# Fitting a minibinder to a DUF892 family protein

The target is a DUF892 family protein from Burkholderiales: MGVLGQMYRLLTVAGAHEADKASDRRPLQLRLNDARRELDIALDAGRTDTAHLRLMVQEMERTFELRNTHARLLEGQDQEDAAMEIYETNVTDMFAGSVPYERLLQIYTHKKATKEAQRVARACLAHAAVDLDAATRALCLSTLQIPNEIDPE

The starting design is a 73-residue minibinder: PSDEELEKASSVLYDAELIGLQIMTDPAESGKKPLTLREVGEKALAIISEKTGIEFDEDDIKMWTKEVEDFLR

Folding the sequences together gives this model.
Amino acid sequence: MGVLGQMYRLLTVAGAHEADKASDRRPLQLRLNDARRELDIALDAGRTDTAHLRLMVQEMERTFELRNTHARLLEGQDQEDAAMEIYETNVTDMFAGSVPYERLLQIYTHKKATKEAQRVARACLAHAAVDLDAATRALCLSTLQIPNEIDPE
Amino acid sequence: PSDEELEKASSVLYDAELIGLQIMTDPAESGKKPLTLREVGEKALAIISEKTGIEFDEDDIKMWTKEVEDFLR
Repeated sequence: MGVLGQMYRLLTVAGAHEADKASDRRPLQLRLNDARRELDIALDAGRTDTAHLRLMVQEMERTFELRNTHARLLEGQDQEDAAMEIYETNVTDMFAGSVPYERLLQIYTHKKATKEAQRVARACLAHAAVDLDAATRALCLSTLQIPNEIDPE
Repeated sequence: PSDEELEKASSVLYDAELIGLQIMTDPAESGKKPLTLREVGEKALAIISEKTGIEFDEDDIKMWTKEVEDFLR
């Protein structure tokens, strides 16, 4: 058994012991937000036994990042429909970053799928608004035909 | 297992997948014969070995290849 196998086994056993087998069907971002809040509370209380909370938060963050990277790989391989499925999964999971929304907006706009582009633009503004970059915000507003009164920079 | 061991294991496994995916999307690698998945795994684990000092063996390359095949399906 190699080192990766040993590491994988450690995480699998620890996950079974530390994680509730939750039937939590909420979007992944909402579960991540709750886990982050729990971690913040523990750190503010001065606890030093926070590794399992940090691992839980990291696992959910990494799930989003691996999905986005996989979808980008599929786009580079001319598998646009498969990439779109993954980006849409991140939209359904309410991902709070711009990548899946920006990519889907460009794809749907190129396909002239105006209804789907508008759906994704609304989801982007709802899910990612706090840290949304100005270019992606402007793209969302333009897609929805809403005047952007704020400096686009 | 200690908290440090768990965190290290999580970081190494995540880096192994992410670095491998990044190698496959690298435009510089697309100019010639496509790398096999095994070759990508060898490169990714070599990068992690240089970063961490961990020595990976043939079983690690095989496991990496299997896990990434399953992820990419």

The site combines the target's largely hydrophobic N-terminal helix, including Val3, Leu4, Met7 and Leu11, with a helical stretch from Ala51 to Gln77 that mixes leucines and polar residues. The binder lays helix 1 along both, with further contacts from helices 2 and 3 and the loop between them. All structures and binding outcomes here are computed, not measured.

## Helix 1 and the target's N-terminus

The first mutant is L21E, at a helix 1 leucine that rests against target Thr69. Relative to the starting design, it is predicted to be a far poorer binder. No reliable bound arrangement emerges, perhaps because a charge is costly to bury here.

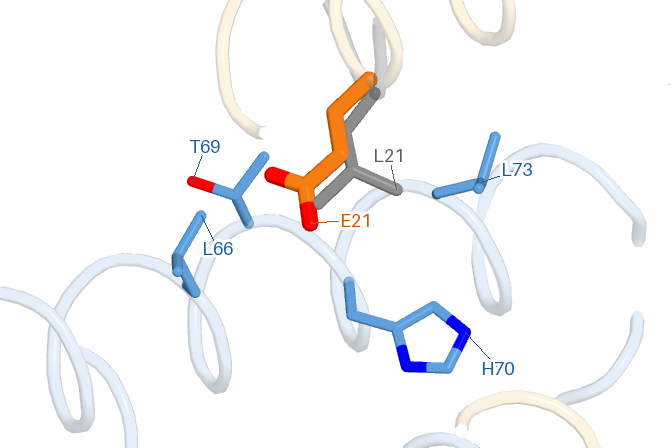
L21E near target Leu66, Thr69, His70 and Leu73, with the old side chain gray, the new one orange and the target's residues blue. In every panel, a dashed line is a polar contact in that particular model; some don't hold up in repeat predictions, and the text doesn't count them.

A9K and Q22I change helix 1 at Ala9, which nestles against target Met7 and Leu11, and Gln22, which has no lasting contact. With these changes, the complex is expected to form much less readily. Its geometry is uncertain, but lysine may not fit alanine's small hydrophobic niche.

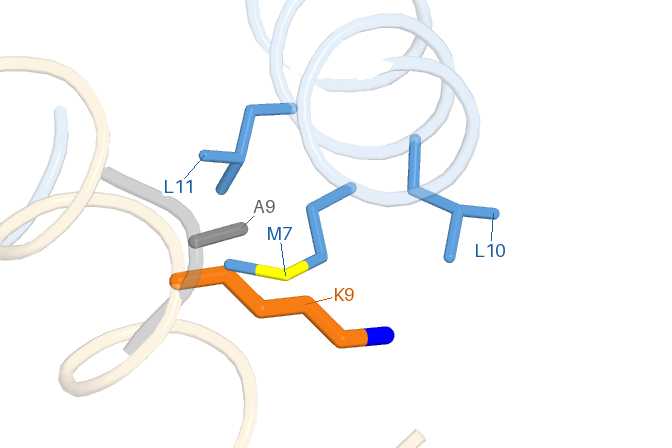
A9K beside target Met7, Leu10 and Leu11.

D60L replaces a helix 3 aspartate that sits against target Gly2, Val3 and Leu4 and hydrogen bonds to the Val3 and Leu4 backbone. The mutant's predicted affinity is far lower, and it finds no dependable position on the target. Aspartate probably caps the exposed backbone amides at the start of the target's helix, which leucine cannot do.

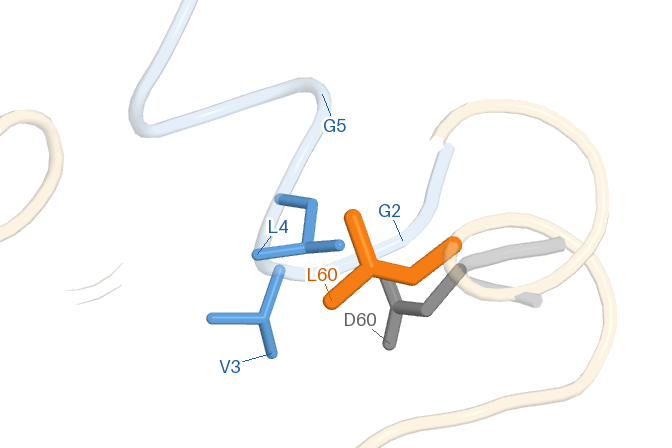
D60L overlaid on the earlier design's pose, with target Gly2 through Gly5.

L6R alters a helix 1 leucine touching target Leu10, Ala14 and Leu55. This mutant is modelled to bind more loosely. Arg6 keeps only target Leu10, suggesting that a charged side chain covers this greasy patch poorly.

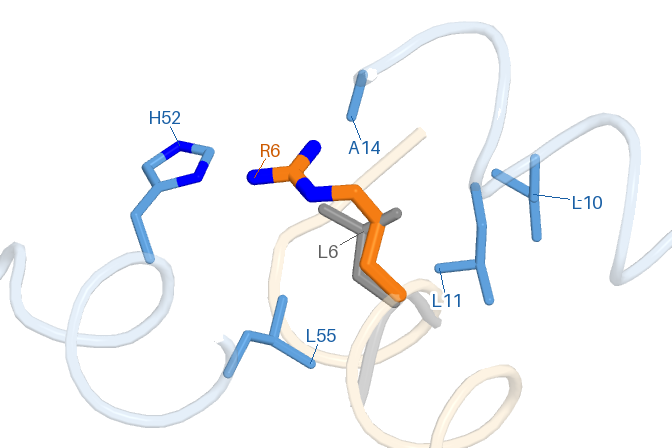
L6R among target Leu10, Leu11, Ala14 and Leu55.

L45F enlarges a helix 2 residue that meets target Leu4. With it, the binder is predicted to grip less well. Phe45 still reaches that leucine, but binder Phe56 loses it and binder Lys8 leaves target Met7, so the ring may disturb the surrounding packing.

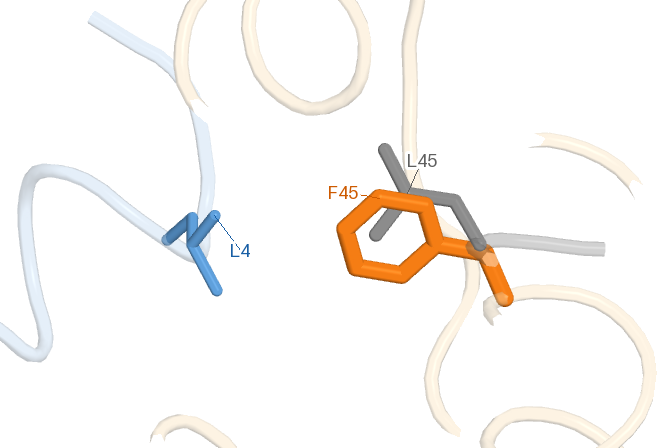
L45F next to target Leu4.

## Along the target's Arg54 to Leu73 stretch

Still on the starting design, S11T changes a helix 1 serine that grazes target Arg62, and L72D a helix 3 leucine lying against target His70 and Leu73. The pair is predicted to leave the design better able to bind, and both are carried forward. Thr11 remains marginal, Asp72 has no stable partner, and binder Leu21 picks up target His70. These contacts do not clearly explain the gain.

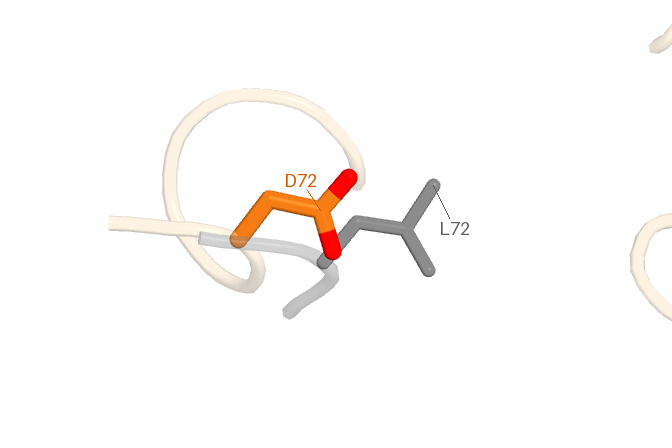
L72D, with the old binder overlaid on the new pose and no target residue near enough to draw.

E17K reverses the charge of a helix 1 residue resting on target Leu66. Relative to the best design so far, it makes a better binder in the prediction, and it is kept. Lys17 touches the same leucine, so the benefit may be electrostatic, perhaps involving target Glu65, although no new salt bridge appears.

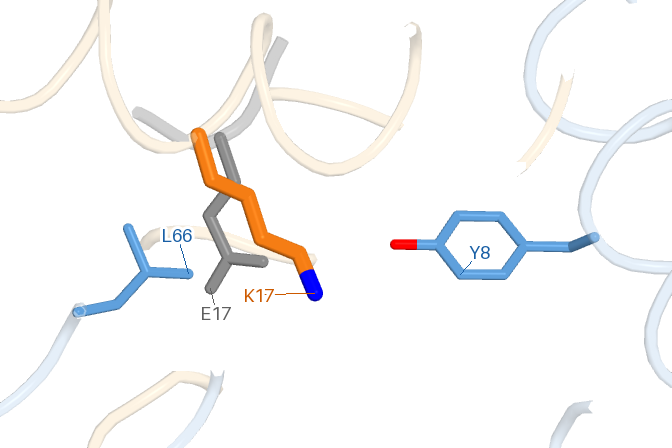
E17K with target Tyr8 and Leu66.

E7F replaces the helix 1 glutamate that forms a salt bridge with target Arg54, while L45V shortens the helix 2 contact with target Leu4. If the binder takes both changes, the complex is expected to form far less readily. Phe7 lies against target Arg54, Leu55 and Gln58, and Val45 hardly reaches target Leu4. The added packing apparently cannot repay the lost charge pair and looser fit.

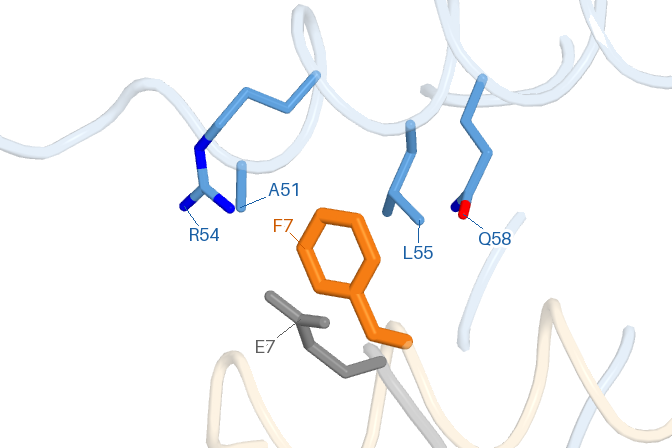
E7F facing target Arg54, Leu55 and Gln58.

Next come Y14F and F71L. On helix 1, Tyr14 contacts target Arg62 and Leu66 and hydrogen bonds to Glu65; on helix 3, Phe71 meets target Leu66 and Arg67. Computed affinity is much lower. Phe14 stays packed without the hydrogen bond, while Leu71 loses steady contact, and either loss could be responsible.

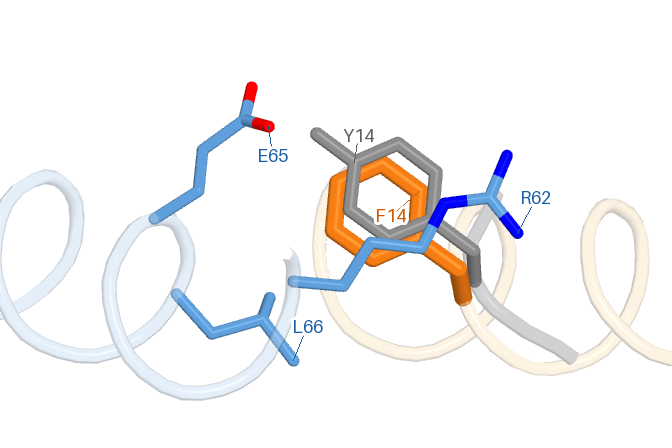
Y14F against target Arg62, Glu65 and Leu66.

## Around target Met7, Leu10 and Leu11

L13Y changes a helix 1 leucine set among target Leu4, Met7 and Tyr8, and D59T a helix 3 residue brushing target Met1 and Gly2. The mutant is predicted to bind far more loosely. Thr59 settles on target Gly2, while Tyr13 keeps target Tyr8 but trades Leu4 and Met7 for Leu11. Tyrosine may be too bulky for leucine's place.

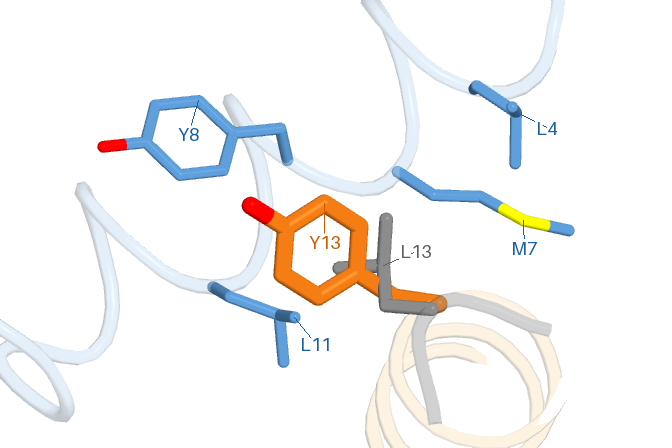
L13Y among target Leu4, Met7, Tyr8 and Leu11.

A9G removes the methyl group that helix 1 tucks against target Met7 and Leu11. With it gone, the modelled grip is far worse. Gly9 only skims those residues, and glycine may also destabilize the helix.

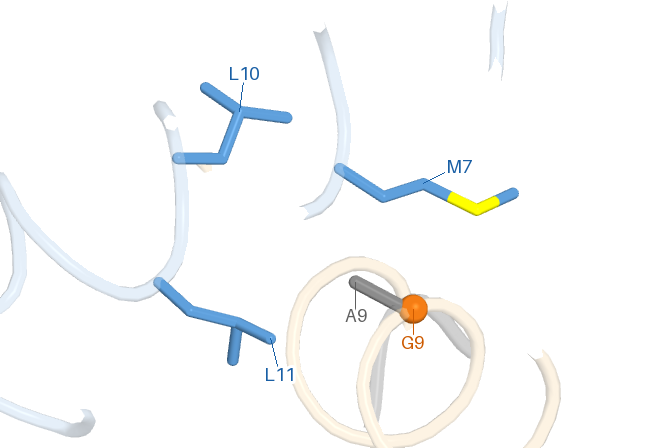
A9G beside target Met7, Leu10 and Leu11.

L6R returns alongside I54A. Binder Leu6 now touches target Leu10, Leu11 and Ala14, and Ile54, in the binder's loop, covers target Val3. The pair is expected to leave the design much less able to bind. Both new residues make only glancing contacts, which suggests lost hydrophobic packing at each position.

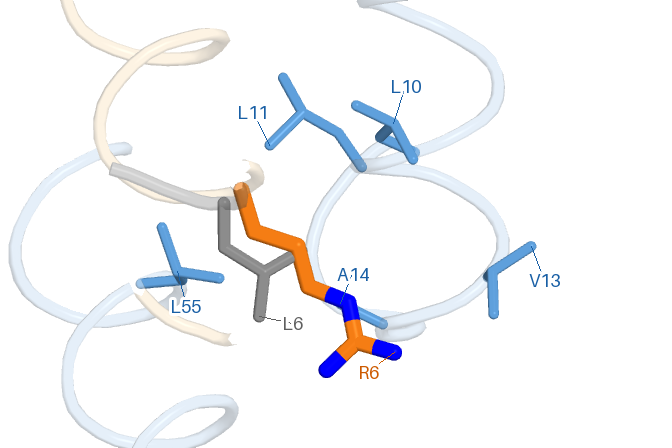
L6R with target Leu10, Leu11, Val13, Ala14 and Leu55.

## The two ends of helix 1 and the Val3 patch

E5P and L21A alter Glu5, which grazes target Leu10, and Leu21, now against target Leu66 and His70. Compared with the best design so far, this is a poorer predicted binder. Pro5 stays peripheral, Ala21 keeps only target His70, and binder Pro1 leaves target Leu10. Proline may distort the helix, or alanine may leave a gap.

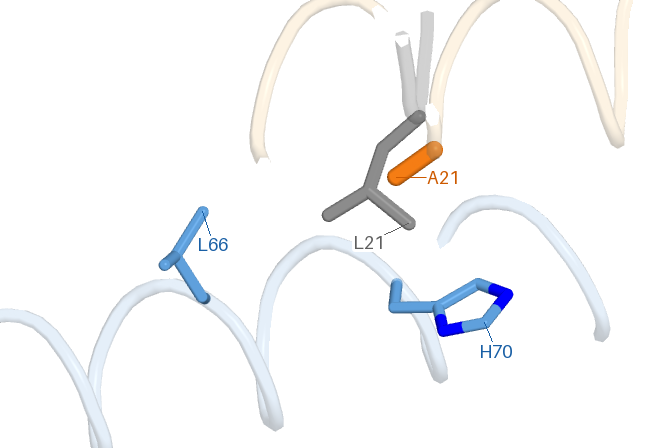
L21A near target Leu66 and His70.

T25K changes a helix 1 threonine that touches target Leu73 and has a backbone hydrogen bond with Gln77; D60V replaces the aspartate bonded to target Val3 and Leu4. The complex is expected to form much less readily. No convincing pose results, echoing D60L, though lysine may contribute.

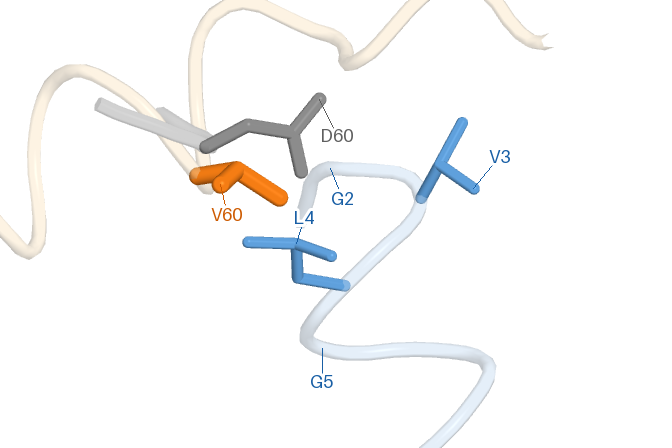
D60V overlaid on the earlier design's pose, with target Gly2 through Gly5.

V12I enlarges a helix 1 contact with target Met7, and D60G removes that same hydrogen-bonding aspartate side chain. Predicted affinity is far lower. Ile12 retains its contact, but Gly60 loses the hydrogen bonds and scarcely meets target Leu4, making it the likelier cause.

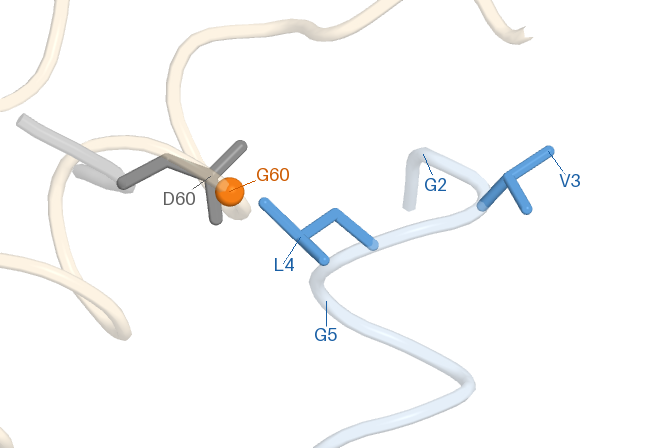
D60G beside target Gly2, Val3, Leu4 and Gly5.

S10A changes a helix 1 serine hydrogen bonded to target Arg62, and F71H the ring against target Leu66 and Arg67. This mutant is modelled to bind more loosely. Ala10 exchanges the bond for contact with target Leu11, and His71 has no consistent partner, so both changes may cost something.

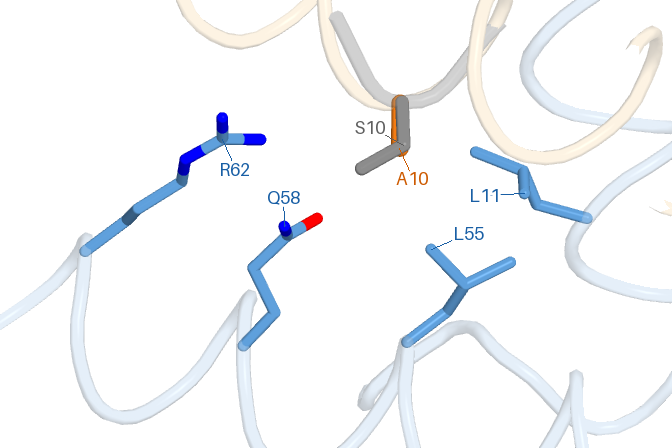
S10A with target Leu11, Leu55, Gln58 and Arg62.

F56P and D60E both affect residues holding target Val3 and Leu4: the loop phenylalanine and the helix 3 aspartate. With them, the predicted grip is far worse, and the binder cannot be placed reliably. Glutamate keeps the charge but may be too long to cap the helix, while proline removes the aromatic ring and could reshape the loop.

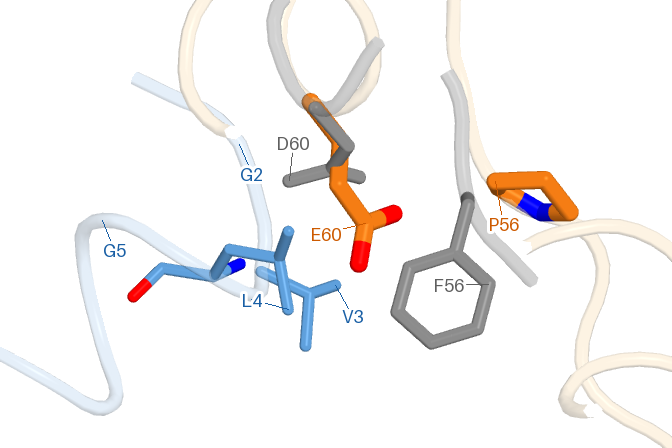
D60E and F56P overlaid on the earlier design's pose, with target Gly2 through Gly5.

D3S changes a helix 1 contact with target Ala51, and F56I replaces the ring over target Val3 and Leu4. The pair is computed to leave the design far less able to bind. Ser3 only brushes target Ala51 and Arg54, Ile56 disengages, and binder Asp60 and Met63 lose some packing. The ring may help seat this whole corner, though its effect is not isolated.

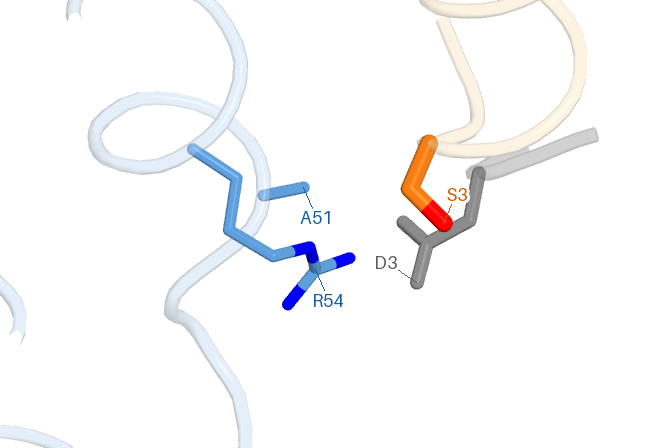
D3S near target Ala51 and Arg54.

T25I replaces the threonine at target Leu73 and Gln77, while D72L restores leucine where aspartate grazes target Ile86 and Thr89. Relative to the best design so far, they make a better predicted binder, and both are kept. Ile25 lies against target Arg72 and Leu73, Leu72 regains target His70, and binder Leu18 and Leu21 meet target Thr69. Added hydrophobic contact plausibly helps, but neither change can be credited alone.

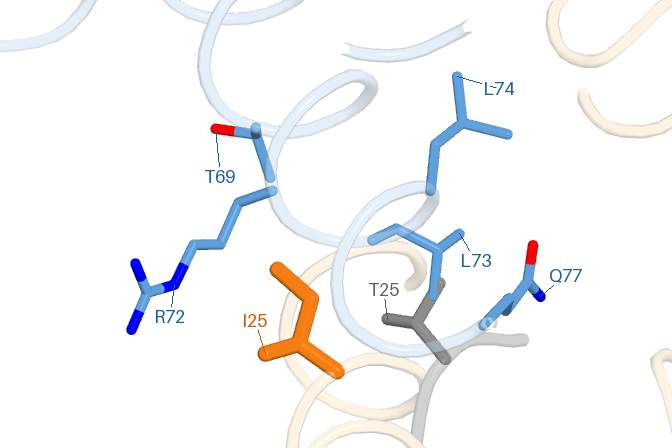
T25I with target Thr69, Arg72, Leu73 and Gln77.

## The whole interface

That mutant is the best design overall. It differs from the start by S11T, E17K and T25I and is predicted to bind far better, with a confidently modelled interface.

Its sequence is: PSDEELEKASTVLYDAKLIGLQIMIDPAESGKKPLTLREVGEKALAIISEKTGIEFDEDDIKMWTKEVEDFLR

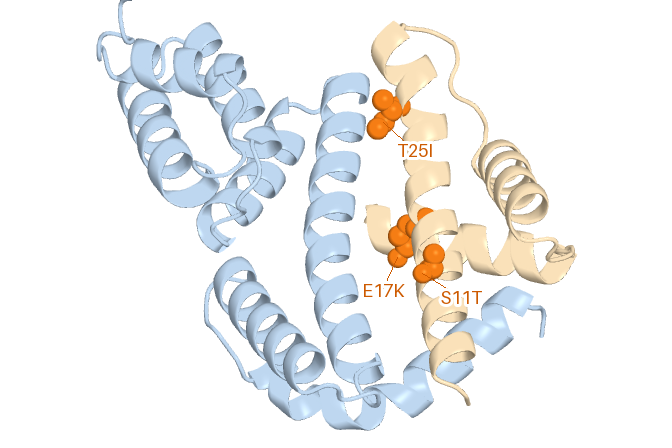
The final complex, with the target pale blue, the binder pale orange and the side chains changed by S11T, E17K and T25I as orange spheres.

At the target's N-terminus, the predictions favor binder Asp60 for its hydrogen bonds to the backbone, surrounded by hydrophobic Leu45, Ile54 and Phe56. Along the binder's helix 1, they favor leucines at 6, 13 and 21, a small alanine at 9 and lysine over glutamate at 17. Evidence from paired changes, which is less direct, supports binder Glu7 opposite target Arg54, hydroxyl side chains at 10 and 11 opposite target Arg62, and binder Tyr14, Ile25 and Phe71 along the target's Leu66 to Leu73 surface.

The predictions argue against replacing binder Asp60, putting charges at hydrophobic positions 6, 9 or 21, and enlarging or trimming side chains that already fit closely against the target's first helix.